Redesigning a minibinder for a halobacterial cupin

The target is a cupin domain-containing protein from Halobacteria: MGYSKVSLDEVEAHRLEEPERTILPIGVELRPAKMRPSVWEYEAGETSNRHRQREQEELYVPLAGRFEVAIAGNEGGEDGTGDEELLELETGDYLVVDPETTRQLTAVTDGRILVVGAPNVTDDGVVVD

The starting binder is a 74-residue helical miniprotein: MNDEEMDKGIEETIDEMKPKMTPEQVKKVRMLLLIFKNSPGFGGTVDELIKNLEVAAGFKLSEERKERVKKIFQ

Predicted complex (target, then binder):
């Protein structure tokens, strides 16, 4: 058939370690050929790794709650502390982050956020200290 | 690797690790491998996957096992 579908209520949440975070792994259910979707569930104050991608651009779409994304500038600064921009995201906002751009997500409230990476490349992340 | 080769590598890894694991540990290991294949986390790296596999399995992976896991996802 030409499609796959899953409702988020049907997806079991999984708590990952190091760092602790909760994934609702819709990509395991959907198995898309060209993209890598995931839904992440955050408690207020939780923060993602500070990271970049080698090839994937990523689309960020809050499904519930509010988030801040720290974006390290590549224009006007090369250190991650002096040139960070803070973007707020809530339901109705859409953010695309290019590969190589360092980003870190922090949940302002409890929330859920859809993240879709493309192209479909494994082991694409680089953690930034 | 293409999709079928990744699936084969995932199943071989589970089968080879299974003798040291309970059914619940096998289930967690399988899900971690499938998540990594299909749903990368923020900053998801194969080194992070390996750390999670060791926690889920309850034992440290040999260097040979770690290298085979890395090759699945290359």
């Amino acid at each position: 058939m030409g499609y796959s579908k899953v409702s988020l209520d049907e997806v079991e949440a999984h708590r990952l370690e190091e760092p602790e975070r909760t994934i609702l792994p819709i990509g395991v259910e959907l198995r898309p050929a060209k993209m890598r979707p995931s839904v992440w569930e955050y408690e207020a104050g939780e923060t993602s790794n500070r990271h970049r991608q080698r090839e994937q651009e990523e689309l960020y779409v809050p499904l519930a709650g509010r988030f801040e994304v720290a974006i390290a500038g590549n224009e006007g600064g090369e250190d991650g502390t002096g040139d960070e921009e803070l973007l707020e995201l809530e339901t109705g906002d859409y953010l695309v982050v290019d590969p190589e751009t360092t980003r870190q997500l922090t949940a302002v409230t409890d929330g859920r956020i859809l993240v879709v990476g493309a192209p479909n490349v494994t082991d694409d992340g680089v953690v930034v200290d | 690797m293409n999709d079928e080769e990744m699936d084969k590598g995932i199943e071989e890894t589970i089968d080879e690790m299974k003798p040291k694991m309970t059914p619940e540990q096998v289930k967690k290991v399988r899900m971690l491998l499938l998540i990594f294949k299909n749903s990368p986390g923020f900053g998801g790296t194969v080194d992070e996957l390996i750390k999670n596999l060791e926690v889920a399995a309850g034992f440290k992976l040999s260097e040979e096992r770690k290298e085979r896991v890395k090759k699945i996802f290359q």

The site combines the target's strands with nearby loops and a short helix. The binder's second helix lies against target H14, I23, P25 and V28, and the loop after it reaches a pocket lined by target W40, Y42 and H51. The other helices meet target E17, R21, R31, T122 and D123.

None of these binders has been made or assayed, so every structure and outcome is a prediction. Each step is compared with the working design, the best so far, and only favorable steps carry forward.

The first step combines L34P, F36Y and E48R and is computed to be unfavorable. Binder E48, in the third helix, has a salt bridge with target R21. Arginine finds hydrogen bonds to target N49 and the E18 backbone, but sets a positive charge beside R21. In the binder's second helix, Y36 hydrogen-bonds to the target D123 backbone and P34 still touches target V28. Charge repulsion and a helix strained by proline are both plausible costs.

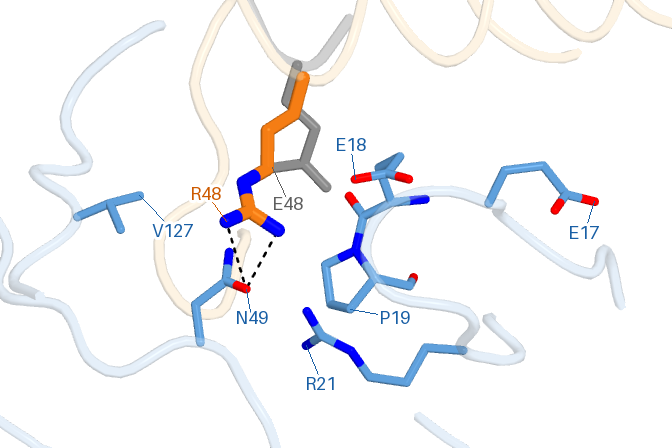
E48R near target E18, R21 and N49, with the old side chain gray, the new one orange and target residues blue. Only one of the repeated predictions is pictured each time, with dashes for its possible hydrogen bonds; some don't hold up in repeat predictions, and the text doesn't count them.

F42K, on its own, is computed to be unfavorable. In the binder's loop, phenylalanine nestles among target W40, Y42, S48, H51, Y60, L105 and V115. Of these, lysine keeps only W40, while its backbone hydrogen-bonds to target R21. It probably suffers both from lost packing and from bringing positive charge near that arginine.

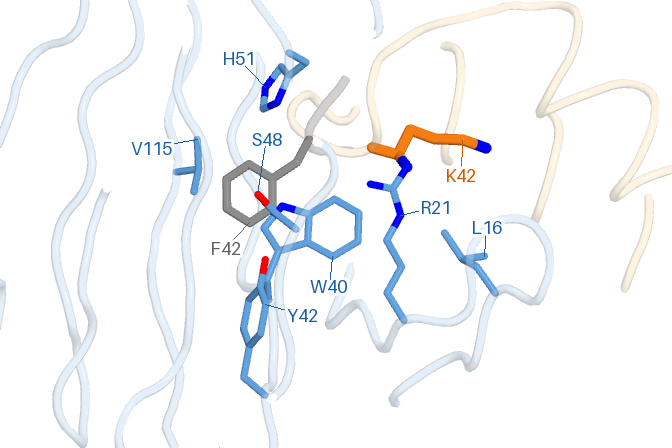
F42K among target R21, W40, Y42 and H51.

Together, F36I and K37S are also computed to be unfavorable. Both second-helix positions keep their backbone hydrogen bonds to target R36. Serine removes a positive charge close to target R31, which ought to help, but isoleucine loses the aromatic ring's contact with target D123, and binder M31 leaves target V28. The packing losses may outweigh the electrostatic relief.

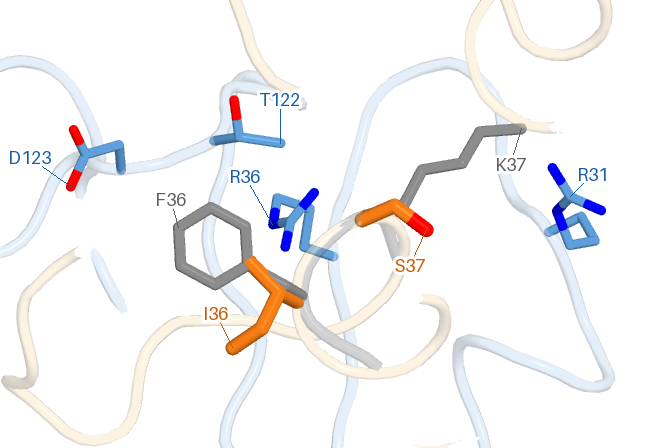
F36I and K37S beside target R31, R36 and D123.

The next step, D7E with F42D and E48Q, is computed to be favorable, and all three enter the working design. Binder E7 preserves the first helix's salt bridge to target R31. Binder D42 trades broad aromatic packing for a salt bridge with target R21, and its backbone hydrogen-bonds to target N49 and H51. Position 48 gives up its own bridge to R21, with glutamine instead touching target E18 and hydrogen-bonding to N49. In effect, the arginine's acidic partner moves from helix to loop, though the credit cannot be divided among the substitutions.

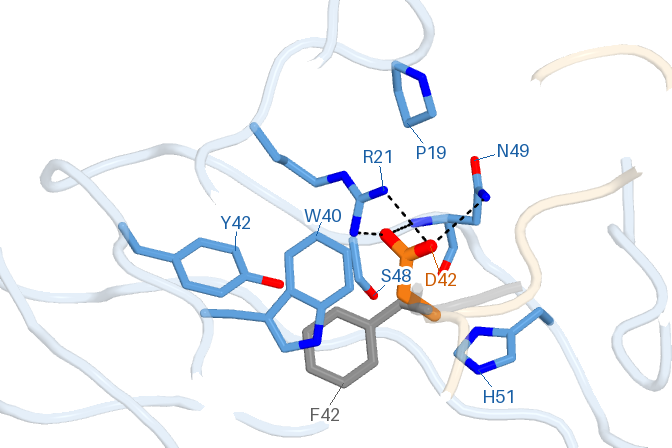
F42D with target R21, S48, N49 and H51.

E7Q, L34K and G43N are computed to be unfavorable as a set. Uncharged glutamine loses the salt bridge to target R31 and finds no lasting replacement. Lysine touches target V28, as leucine does. In the loop, asparagine leans on target W40 in place of glycine's backbone hydrogen bond to target H51, and binder D42 stops packing against target R21 and S48. Either the lost charge pair or the rearranged loop could be responsible.

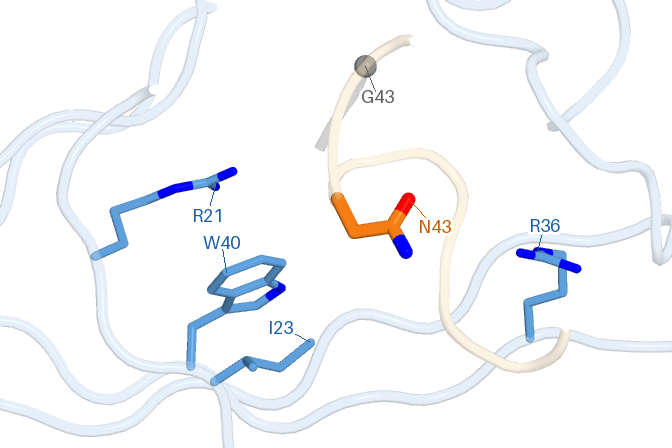
G43N near target R21, R36 and W40, with the old binder laid onto the new pose.

Two loop substitutions, P40N and G44M, are computed to be favorable and are kept. Proline rests against target R36, P37, S38 and V115. Asparagine stays against R36, hydrogen-bonds through its backbone to target S38 and W40, and reaches target E58 with its amide. Methionine touches target P19 from a position where glycine makes little contact, and binder K51 gains a salt bridge to target E18. The loop seems better anchored, by polar bonds, added packing or both.

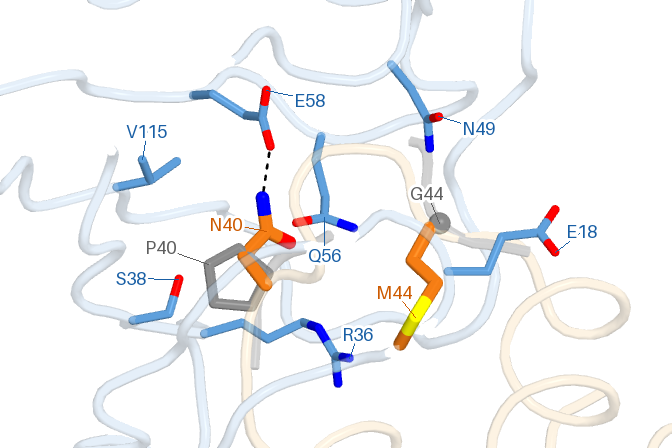
P40N and G44M with target E18, R36, S38 and E58.

M31R is computed to be neutral, so methionine stays. This second-helix residue covers target H14 and V28, whereas arginine turns to target E12, lying against it and hydrogen-bonding to its backbone. Binder L32 takes up contact with H14, which may help even out the exchange.

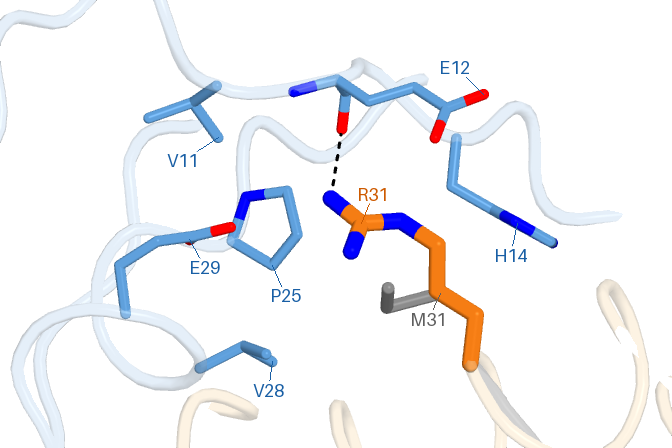
M31R near target E12, H14 and V28.

Pairing D42H with F73I is computed to be strongly unfavorable. Histidine fills much of the pocket that the original phenylalanine occupies and hydrogen-bonds to target Y42, but the salt bridge to target R21 is gone. In the fourth helix, isoleucine keeps the backbone hydrogen bond to target T122 without packing against it. Binder M6 and F36 also lose their hold on target T122 and D123, respectively. Refilling the pocket apparently cannot pay for losses in both regions.

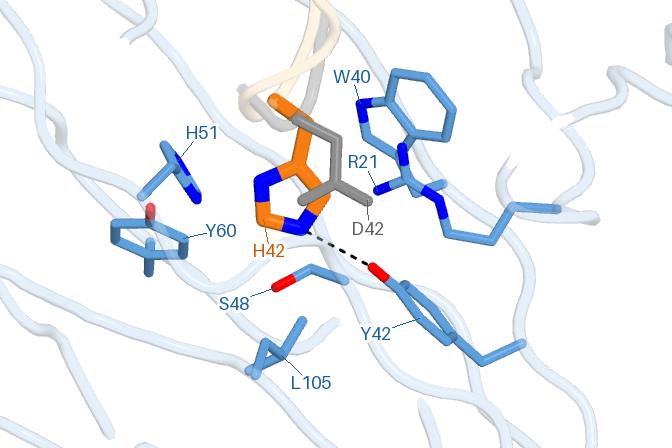
D42H among target R21, W40, Y42, Y60 and L105.

N40S, G43Q and M44K, all in the loop, are computed to be unfavorable. Serine preserves asparagine's hydrogen bonds, and lysine leaves target P19 for a salt bridge with target E58 and hydrogen bonds to H51 and Q53. Glutamine touches target L16 but loses glycine's backbone bond to target N49, and the bridge from binder K51 to target E18 breaks. With so much gained, the contacts do not readily explain the result.

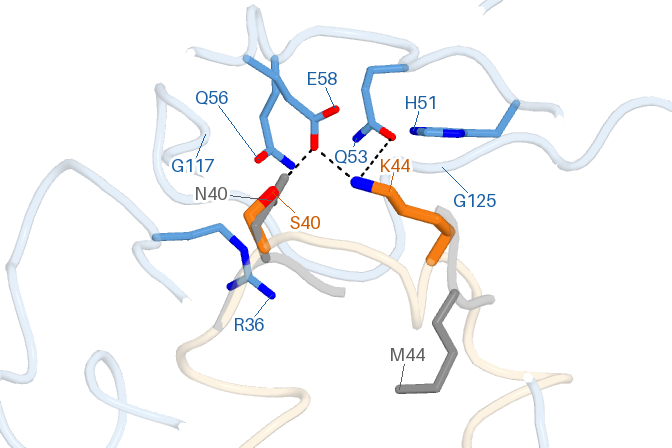
N40S and M44K with target R36, H51, Q53 and E58.

Taken alone, G43Q is computed to be unfavorable too. This time the backbone bond to target N49 survives, and the side chain rests on target W40. The cost seems to fall on its neighbors: binder S39 loses its backbone bond to target R36 as it shifts toward target P25 and G27, and binder N40 loses its backbone bond to target S38.

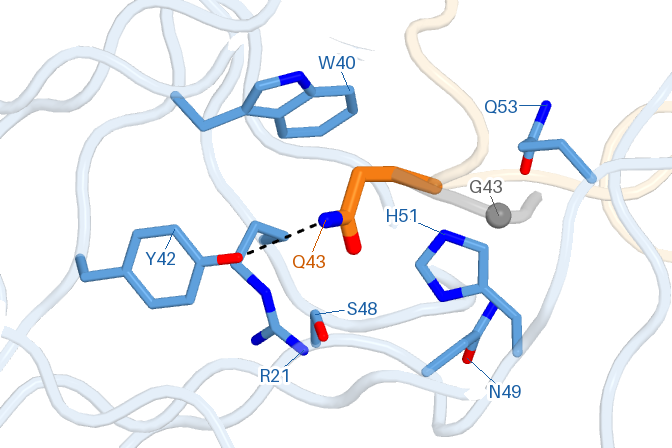
G43Q beside target W40, N49 and H51.

The combination of G41Y, N52V and F73D is computed to be unfavorable. Despite its size, tyrosine only grazes the target, much like the glycine it replaces. In the third helix, valine touches target L16 but cannot reproduce asparagine's hydrogen bonds to the backbone of target E17 and E18. Aspartate all but lets go of target T122, and binder M6 and F36 again lose packing, hinting that binder F73 supports that corner.

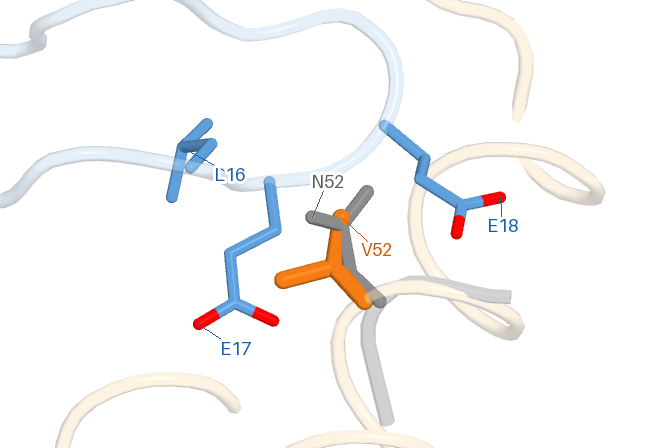
N52V next to target L16, E17 and E18.

S39R with N40L is computed to be strongly unfavorable. Arginine keeps serine's backbone bond to target R36 and adds a salt bridge to target D123, but its charge lands close to R36. Leucine retains the backbone bonds to target S38 and W40, yet has no polar group for target E58. Repulsion and a carboxylate deprived of its partner may both contribute.

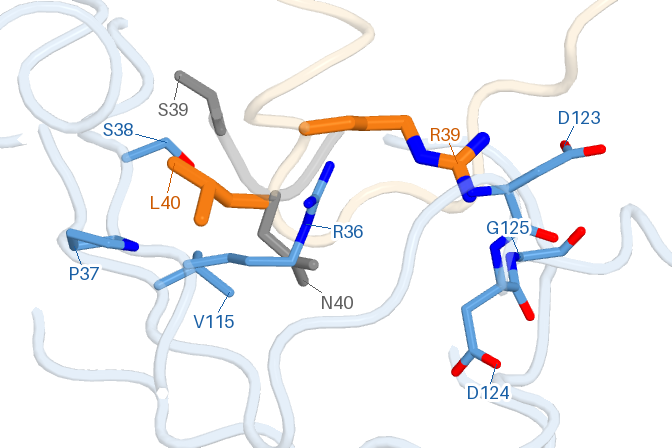
S39R and N40L with target R36, P37, S38 and D123.

N40Y, T45Y and V55H come next and are computed to be unfavorable. Binder Y40 lies against target L16, I23 and W40, abandoning the hydrogen bonds to target S38, W40 and E58. Binder Y45 firms up a faint contact with target V127, while H55 touches target E17 just as valine does. The added aromatic surface appears to be a poor exchange for the loop's polar network.

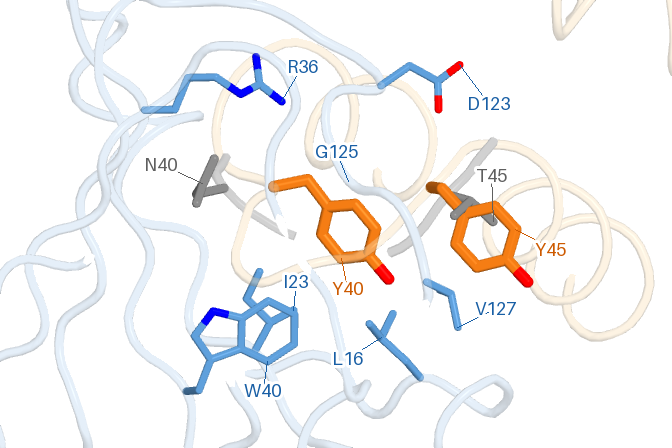
N40Y and T45Y near target L16, I23, W40 and V127.

A step carrying L34I and D42K is computed to be unfavorable. Isoleucine maintains the contact with target V28. Lysine reaches target W40, Y42 and V115 and hydrogen-bonds to Y42, but turns the attraction to target R21 into a meeting of like charges. That reversal is the likelier cause, given how lysine fares here as a lone substitution.

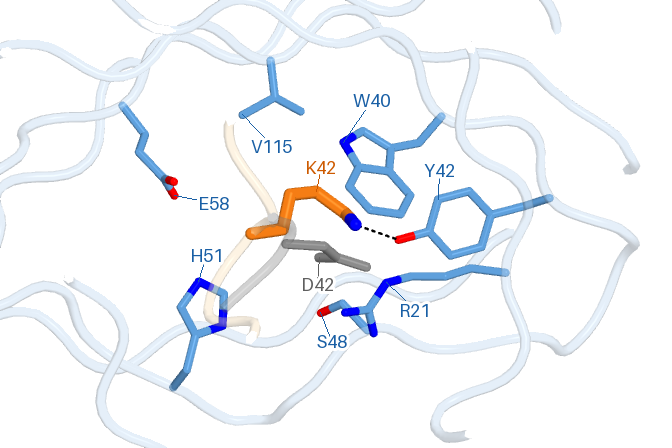
D42K among target R21, W40, Y42 and V115.

G43L and N52S together are computed to be neutral and are not adopted. Leucine exchanges glycine's backbone bond to target N49 for contact with target L16, while binder M44 moves from target P19 to H51 and G125. Serine still bonds to the target backbone at E18, though no longer at E17. Position 43 can evidently hold a large side chain in some settings, although the two effects may be cancelling.

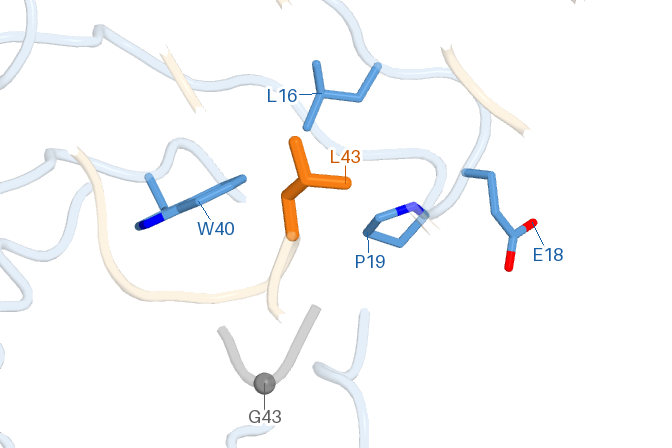
G43L near target L16, P19 and W40, with the old binder laid onto the new pose.

E7D restores the starting residue and is computed to make no real difference, so glutamate remains. Either acid forms the salt bridge to target R31. This suggests that the earlier gain from D7E, F42D and E48Q owes more to position 42, position 48 or both.

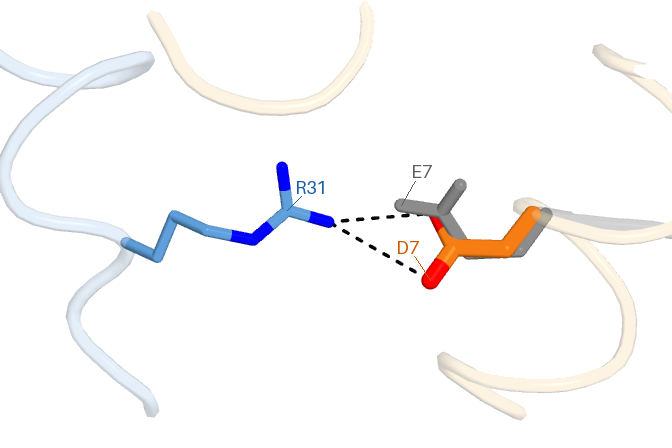
E7D facing target R31.

The single substitution N52E is computed to be favorable and joins the working design. Glutamate keeps the hydrogen bonds to the backbone of target E17 and E18 and adds packing against target L16 and E17. An acid beside two acids may look odd, but backbone NH groups are good partners for a carboxylate, and the longer side chain probably lets it bond and pack at once. Contacts also shift farther away, with binder K28 and L32 meeting target H14 and binder N38 leaving target G27 and V28.

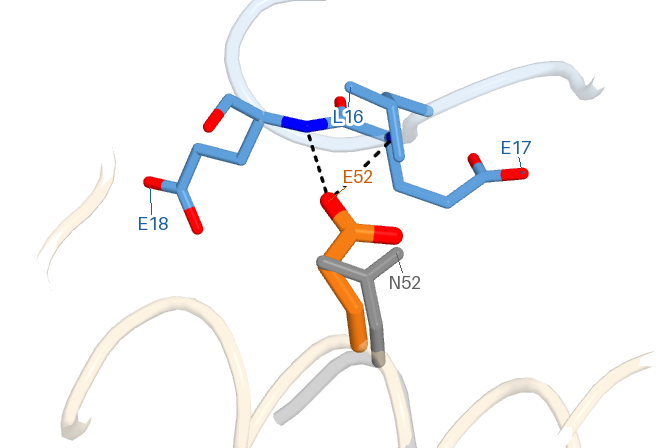
N52E alongside target L16, E17 and E18.

The best design overall carries D7E, P40N, F42D, G44M, E48Q and N52E. It is computed to be far more favorable than the start, with a confidently predicted interface.

Its sequence is: MNDEEMEKGIEETIDEMKPKMTPEQVKKVRMLLLIFKNSNGDGMTVDQLIKELEVAAGFKLSEERKERVKKIFQ

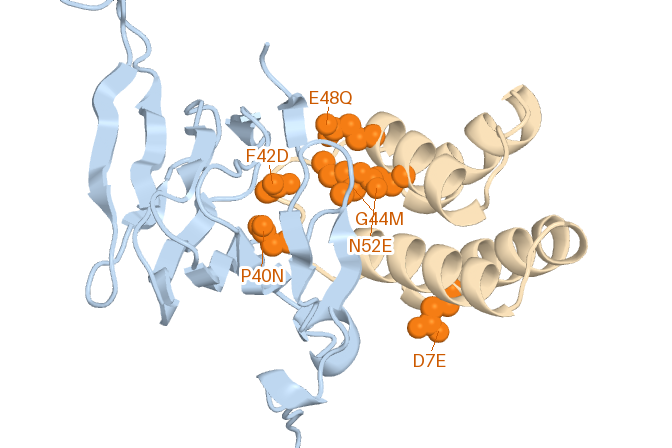
The whole final complex, with the target pale blue, the binder pale orange and the side chains that differ from the start as orange spheres.

Against this target, the predictions favor a binder loop that satisfies the polar groups around the pocket. That means asparagine at binder position 40, bonding to target E58 and S38, and aspartate at 42, paired with target R21. They are accompanied by methionine at 44, which ends up against target L16, and glutamine at 48, bonded to target N49. These substitutions arrive in groups, so their separate worth is inferred. The one isolated gain is glutamate at 52, which holds the target's E17 and E18 backbone while packing beside it.

Around that core, the favored design keeps an acid at binder position 7 for target R31, where either length serves. It has hydrophobic residues at 34 and 35 for the target patch around V28 and I23, and phenylalanines at 36 and 73 near target D123 and T122. Position 31 tolerates methionine or arginine.

The predictions argue against lysine at binder position 42 and glutamine at 43. Less directly, they discourage positive charge at 39 or 48, beside the target's arginines, bulky hydrophobic residues at 40, and proline within the second helix. A new contact is best judged together with whatever it displaces, including the contacts of its neighbors.